Shaping a minibinder for a Prevotella methyltransferase domain

The starting design was a 70-residue minibinder with three helices, all touching the target, a release factor glutamine methyltransferase N-terminal domain-containing protein from Prevotella sp. All structures and binding effects described here were computed, and only experiments could confirm them.

Target sequence: MKYETLWHRLTGIYDTDEAKAIVRWMLDVRFGLSLTDIVCGKIDEMSETEQSELEAMMQRLEKAEPVQYVVGIAEFCGRTFHVEPGVLIPRPETGELCRWIVESIAVGTGAGV

Starting design: GRRSRRRRYRRILRKAVTLILKALGPSPEVQERAVRLAERQFESIDSETHLINFLQYVLVGLLEALEARQ

In silico complex, binder last:
Amino acid sequence: MKYETLWHRLTGIYDTDEAKAIVRWMLDVRFGLSLTDIVCGKIDEMSETEQSELEAMMQRLEKAEPVQYVVGIAEFCGRTFHVEPGVLIPRPETGELCRWIVESIAVGTGAGV
Amino acid sequence: GRRSRRRRYRRILRKAVTLILKALGPSPEVQERAVRLAERQFESIDSETHLINFLQYVLVGLLEALEARQ
Repeated sequence: MKYETLWHRLTGIYDTDEAKAIVRWMLDVRFGLSLTDIVCGKIDEMSETEQSELEAMMQRLEKAEPVQYVVGIAEFCGRTFHVEPGVLIPRPETGELCRWIVESIAVGTGAGV
Repeated sequence: GRRSRRRRYRRILRKAVTLILKALGPSPEVQERAVRLAERQFESIDSETHLINFLQYVLVGLLEALEARQ
């Protein structure tokens, strides 16, 4: 089972770069495989149970289920949150908004402003 | 109905964001832009759970940004 074969299965739904990112993130977070591990062929070294689990996850992604629900977590502002269907998946723009708000306020330079 | 609830959630969310911004004291231009950016998330808010999740993410994001300034 190769990384290229995995993300090619998603290109009917996602553009190529997004499909690659989805599969890479899933392999990292769920199975602990870094990009280096993937290049070194570590996907083939996964147990039969792990490969069966990976196949089941890929089938959910092929049905356009958000990868955060498939993996069960979402990353936001450097933190990890449990998510499942029915829970709002945090968008990066919300974090950008929060950072921008804090940068726009002179709390550290103008106490009592 | 569902559309009525979604409109109510949008009003609640707008008011909450506005109150947070007034408490933090940014300029009117920053307030207006922040409200506009937050409104993109309103299209995803479809339940009371979504509203709560969004407010939790805003709280976490603000706290993390404040900590990063230190």

The binder's first two helices lay against a target helix bearing Leu97, Trp100, Ile101 and Ile105. Its third helix ran from the target's Leu88 loop, past Phe76 and Phe81, to Val102. Throughout, residues numbered up to 70 are the binder's, and higher numbers are the target's. Each round was made from, and compared with, the working design, meaning the best so far.

Round 1 combined Arg33Asp, Arg40His and Gln41His in the second helix with His50Phe in the third, for a predicted loss. Arg33 had rested on the target's Trp100, and His50 on Leu88. Removing Arg40 might have eased repulsion from the target's Arg91, but the variant had no reliable placement, and no single swap could be blamed.

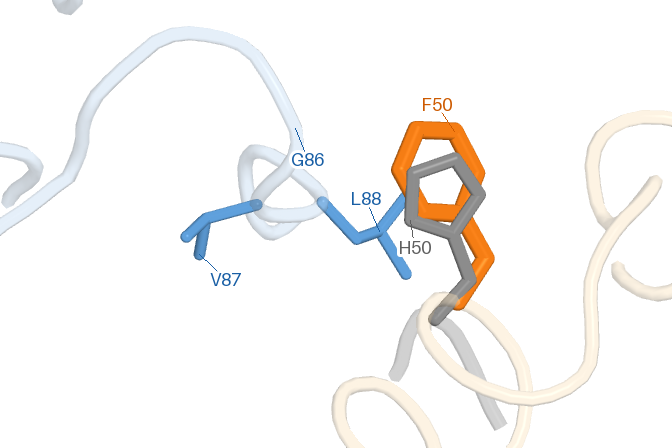
His50Phe beside target Gly86, Val87 and Leu88, with the old side chain gray, the new one orange and the target's residues blue. Dashes in these pictures mark polar contacts in a single prediction; the text follows the consensus of the predictions, so the two can differ.

Round 2 tried Val30Leu in the second helix, which was predicted to be tolerated, without benefit. Valine had touched the target's Trp100 and Ser104, whereas leucine kept only Trp100. Elsewhere, Gln41 gained contacts along the Leu88 loop while Phe54 and Val60 each lost one, changes that may have offset each other. The starting design stayed in place.

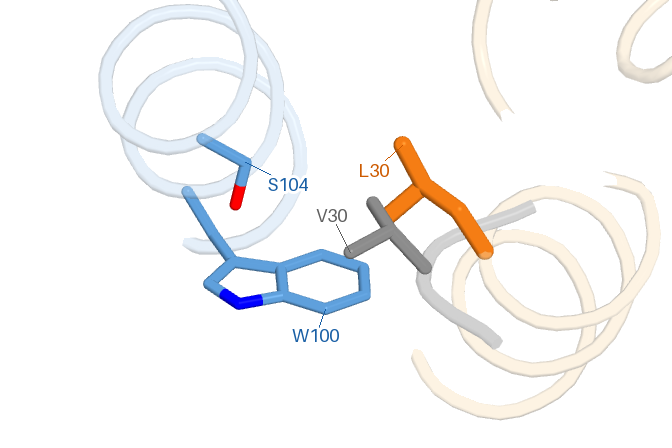
Val30Leu with target Trp100 and Ser104.

Round 3 made the swap Tyr57Trp in the third helix and gave a predicted loss. The tyrosine had nestled among the target's Phe76, Phe81, Leu88 and Pro90, hydrogen bonding to the Leu88 backbone. With tryptophan, the binding arrangement became uncertain. Its larger ring system lacks the hydroxyl and probably could not reproduce that combination of fit and bonding.

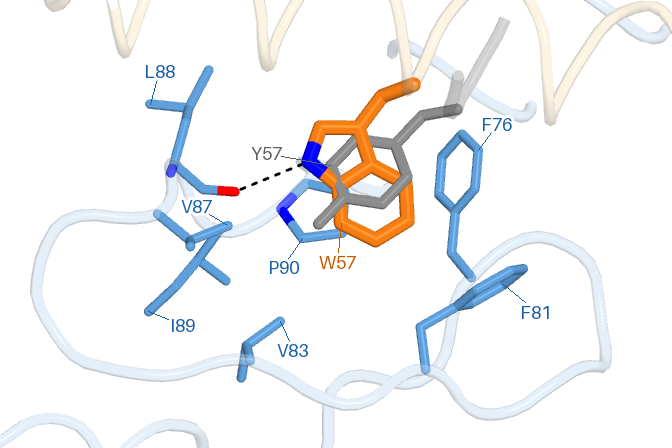
Tyr57Trp among target residues including Phe76, Phe81, Leu88 and Pro90.

In round 4, Ala38Trp in the second helix joined Phe54Tyr, Tyr57Trp and Leu62Trp in the third, and the predicted loss was large. Ala38 had grazed the target's Leu97, Phe54 had met Leu88, and Leu62 had covered Cys98 and Ile101. No dependable complex emerged. Since the outcome was poorer than with Tyr57Trp alone, the additional bulk may have crowded the interface.

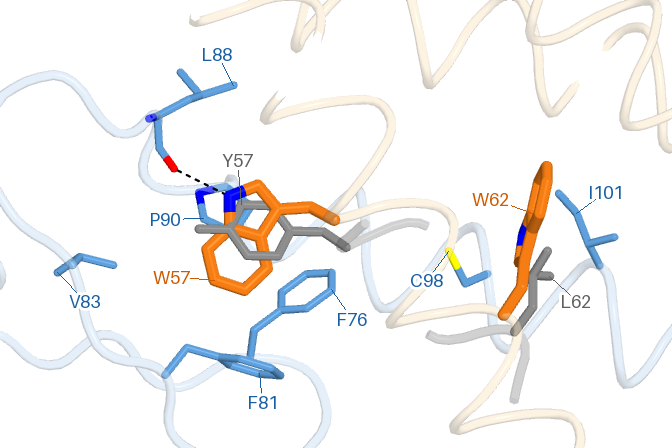
Tyr57Trp and Leu62Trp near target Phe76, Phe81, Cys98 and Ile101.

Leu24Gln, in the first helix, was the swap of round 5 and was predicted to be damaging. Leucine had lain against the target's Ile105, and the variant could not be positioned with confidence. A polar amide is a poor partner for an isoleucine, which suggested that this contact needed to stay hydrophobic.

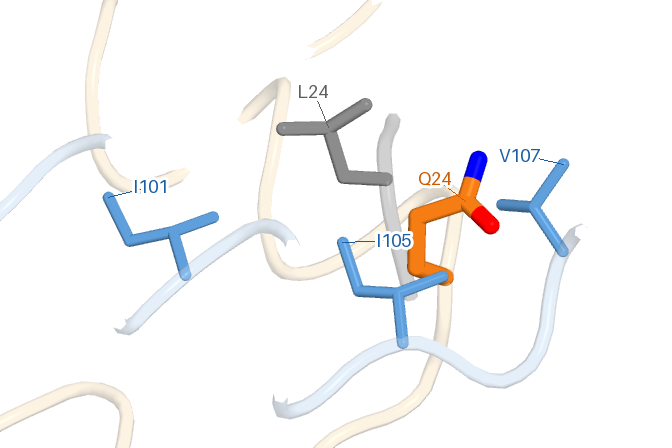
Leu24Gln, laid onto the earlier design's pose, with target Ile101, Ile105 and Val107.

Round 6 introduced Leu66Asn near the end of the third helix, with a predicted loss. Leucine had pressed against the target's Val102, which asparagine scarcely reached. The likely cost was lost hydrophobic coverage, and asparagine's weak tendency to form helices may have added to it.

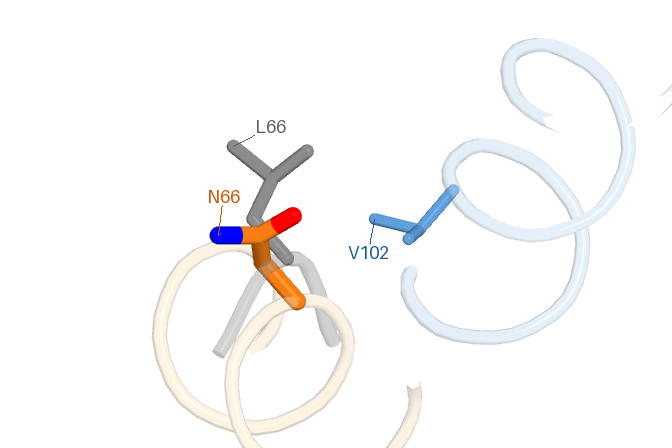
Leu66Asn beside target Val102.

For round 7 the swap was Val58Arg, also in the third helix, and it was predicted to be severely damaging. Valine had only brushed the target's Thr94 and Cys98, yet the arginine variant found no trustworthy placement. A lightly touching residue can still occupy a confined space, and this one probably could not house a long, charged side chain.

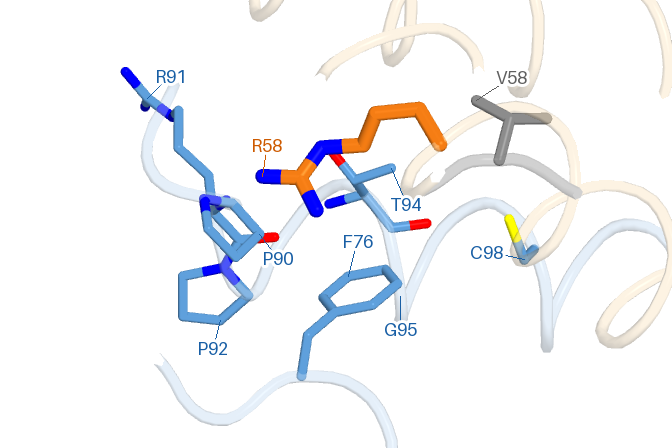
Val58Arg, laid onto the earlier design's pose, near target Pro90, Arg91, Thr94 and Cys98.

Round 8 brought together Gln41Leu in the second helix and Tyr57Met, Val60Lys and Leu62Tyr in the third, producing a large predicted loss. The arrangement of the complex was left unresolved. Methionine could not make Tyr57's hydrogen bond, and lysine put a charge where Val60 had met the target's Phe76 and Phe81. Both were plausible causes, though neither was isolated.

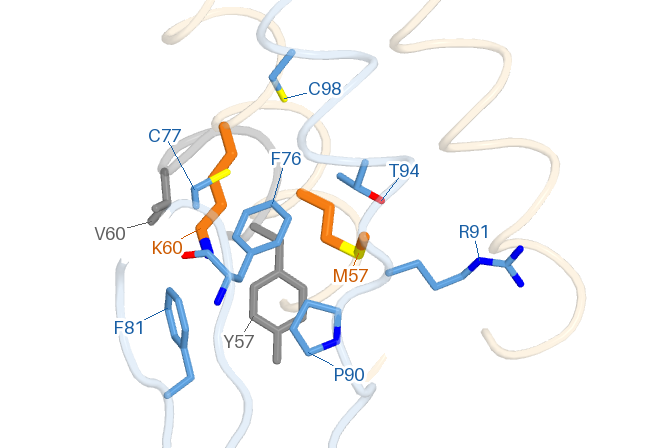
Tyr57Met and Val60Lys, laid onto the earlier design's pose, near target Phe76, Phe81 and Pro90.

Round 9 tested Ala34Val in the second helix, and the result was a predicted loss. Valine kept alanine's contact with the target's Ile101 and added Leu97, but the binder's Val30 lost touch with Ser104. The branched side chain may have wedged the two helices apart, so that an extra contact came with a poorer overall fit.

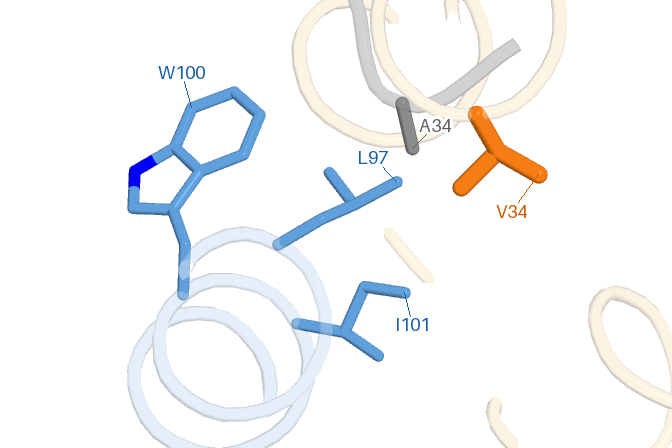
Ala34Val with target Leu97, Trp100 and Ile101.

Leu37Ile, one turn further along that helix, made no appreciable predicted difference in round 10. Isoleucine preserved the contact with the target's Leu97 and also reached Trp100. The two side chains are alike in size and hydrophobicity, and either seemed to serve. The swap was not carried forward.

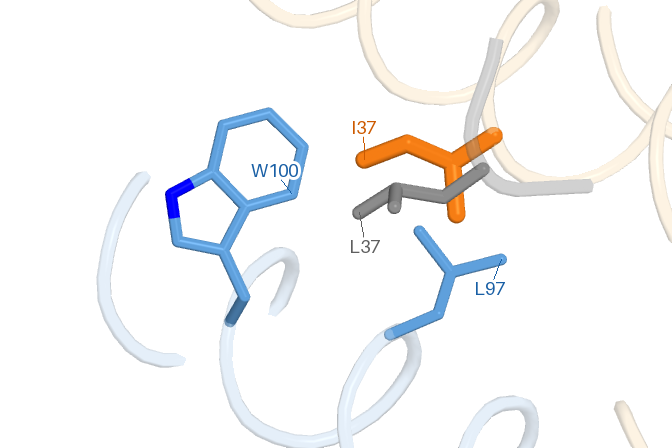
Leu37Ile against target Leu97 and Trp100.

Round 11 combined Leu37Tyr in the second helix with Phe54Leu, Leu62Phe and Arg69Met in the third, a set predicted to be tolerated. Tyr37 kept the target's Leu97, added Glu93 and Thr94, and hydrogen bonded to the latter. Leu54 still met Leu88, Phe62 extended to Val102, and Met69 reached Ala106. The contacts did not explain why this broader interface brought no gain, and the starting design remained the working design.

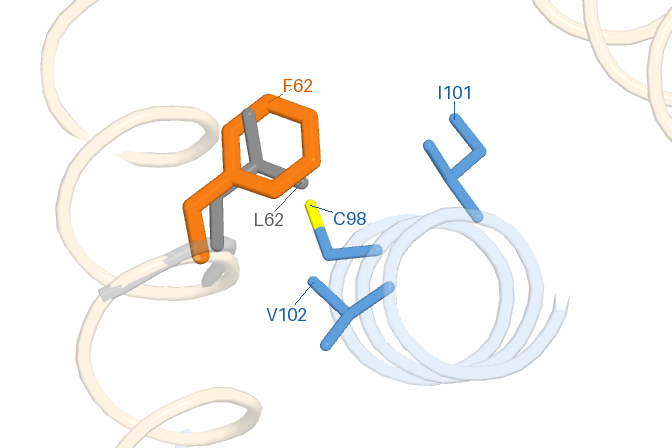
Leu62Phe with target Cys98, Ile101 and Val102.

Round 12 made the swap Pro26Ala, in the loop between the first two helices, for a large predicted gain. Proline had hardly touched the target's Ile105, whereas alanine settled against it. Further away, Gln41 formed hydrogen bonds to the backbone of Glu93 and Thr94, and Ile45 met Leu88. Removing proline's rigid ring may have let the whole binder seat more closely. This variant became the working design.

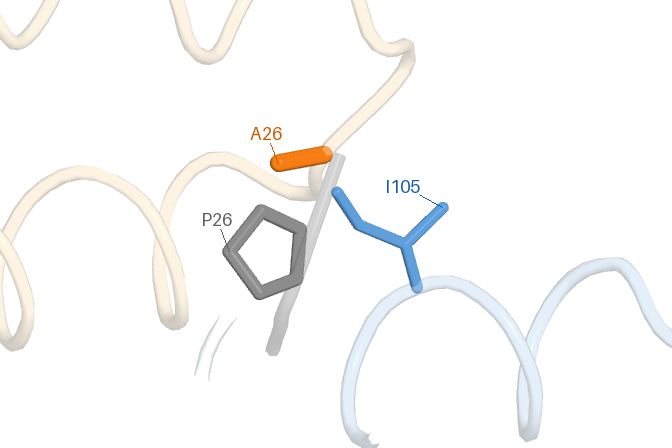
Pro26Ala beside target Ile105.

In round 13, Arg33Lys in the second helix accompanied Thr49Leu, Val60Met and Glu64Met in the third, and together they were predicted to be damaging. Lys33 still lay on the target's Trp100, and Leu49 reached Val87. However, Met60 kept Phe81 without Phe76, Met64 could not maintain the salt bridge that Glu64 now made with Arg79, and Ile45 left Leu88. Any of these losses might have contributed.

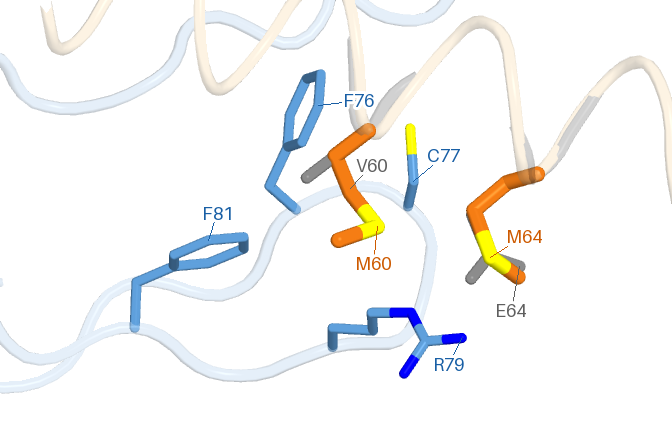
Glu64Met and Val60Met near target Phe76, Cys77, Arg79 and Phe81.

Round 14 placed Ala26Val in the loop, Leu37Arg in the second helix, and Gly61Ser and Leu66Phe in the third. A large predicted loss followed, with no credible model of the complex. Arginine brought a charge to where Leu37 had met the target's Leu97 and Trp100. The other swaps enlarged residues next to Ile105, Cys98 and Val102, so both charge and crowding were possible explanations.

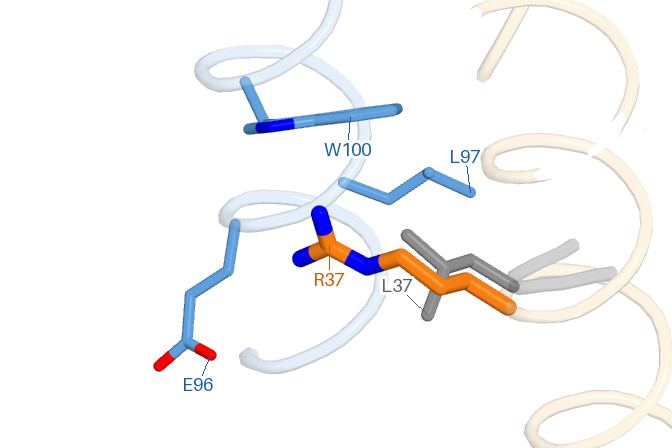
Leu37Arg near target Glu96, Leu97 and Trp100.

Round 15 combined Val30Leu and Ala38Phe in the second helix, Ser44Asp in the following loop and Thr49Arg in the third helix, and was predicted to be advantageous. Alanine had only skimmed the target's Leu97, but Phe38 spread over Leu97, Cys98 and Ile101. Threonine had grazed Gly86, whereas Arg49 lay against it and formed a salt bridge with Glu84. Leu30 added Ile105, Asp44 made no lasting contact, and Gln41 lost its bond to the Thr94 backbone. Fuller hydrophobic packing and the new charge pair could both have helped, but their shares were unknown. All four swaps entered the working design.

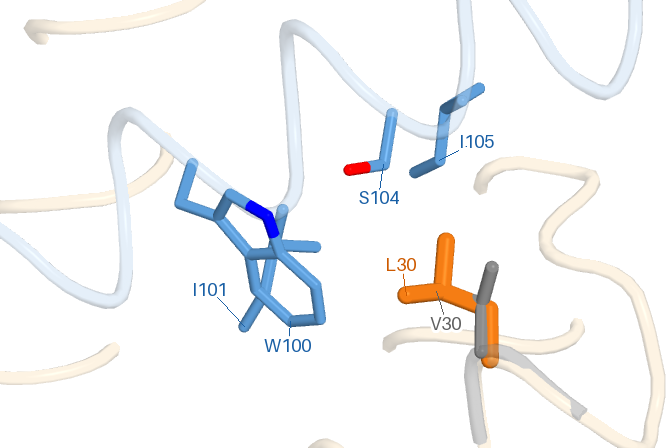
Val30Leu with target Trp100, Ile101, Ser104 and Ile105.

With Leu66Trp in the third helix, round 16 left predicted binding essentially unchanged. The side chain traded the target's Val102 for Ile105. Elsewhere, Gln56 reached Phe81 and Arg69 reached Glu103, while Val60 lost Phe76. Unlike asparagine, tryptophan apparently supplied an equivalent hydrophobic contact. Leucine was retained.

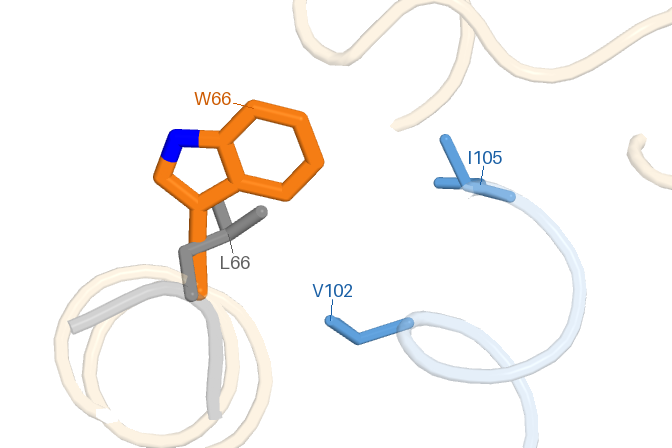
Leu66Trp near target Val102 and Ile105.

Round 17 joined Arg33Met in the second helix and Ile45His in the following loop to Arg49Phe and Leu66Ser in the third helix, giving a predicted loss. Met33 and His45 kept the contacts with the target's Trp100 and Leu88, respectively. Phe49 touched Gly86 and Val87 but gave up the Glu84 salt bridge, and Ser66 fell almost out of reach of Val102, as asparagine had. Either loss could have mattered, and the swaps were not kept.

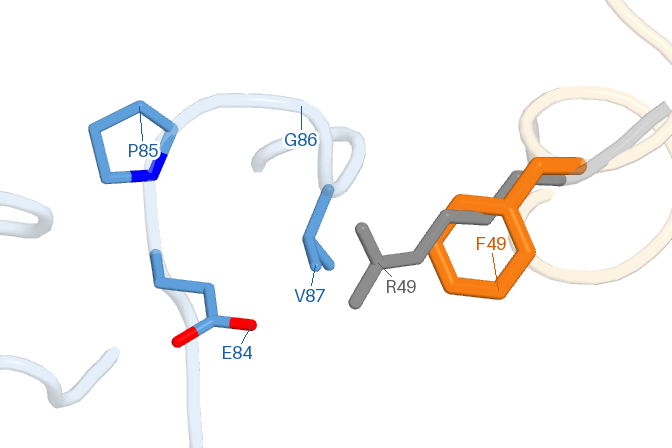
Arg49Phe beside target Glu84, Pro85, Gly86 and Val87.

The best design overall came from round 15 and carried Pro26Ala, Val30Leu, Ala38Phe, Ser44Asp and Thr49Arg. It showed a large predicted gain over the start, with a confidently modelled interface.

Final design: GRRSRRRRYRRILRKAVTLILKALGASPELQERAVRLFERQFEDIDSERHLINFLQYVLVGLLEALEARQ

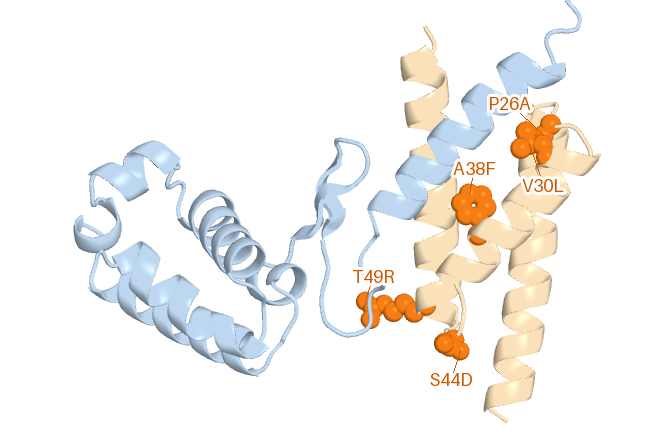
The whole final complex, with the target pale blue, the binder pale orange and the side chains that differ from the start as orange spheres.

Along the target helix from Leu97 to Ile105, the predictions favored hydrophobic side chains of suitable size. These included leucine at binder positions 21, 24 and 62, leucine or isoleucine at 37, and leucine or tryptophan at 66. Alanine was preferred to proline at 26 and to valine at 34. Phenylalanine at 38 belonged to an improved combination, although its own contribution was never isolated.

Around the target's Phe76, Phe81 and Leu88, the predictions favored keeping Tyr57, with its ring packing and backbone hydrogen bond, beside Val60. In the best model, Gln41, His50 and Asn53 supplied further hydrogen bonds to the target backbone, while Arg49 and Glu64 paired with the target's Glu84 and Arg79. Both salt bridges looked worth preserving, though they were only ever removed alongside other swaps.

The predictions argued against glutamine at 24, small polar residues at 66, arginine at 58 and tryptophan at 57. Overall, they favored a closely seated hydrophobic surface bordered by matching polar groups, and added bulk or extra contacts alone did not ensure a predicted gain.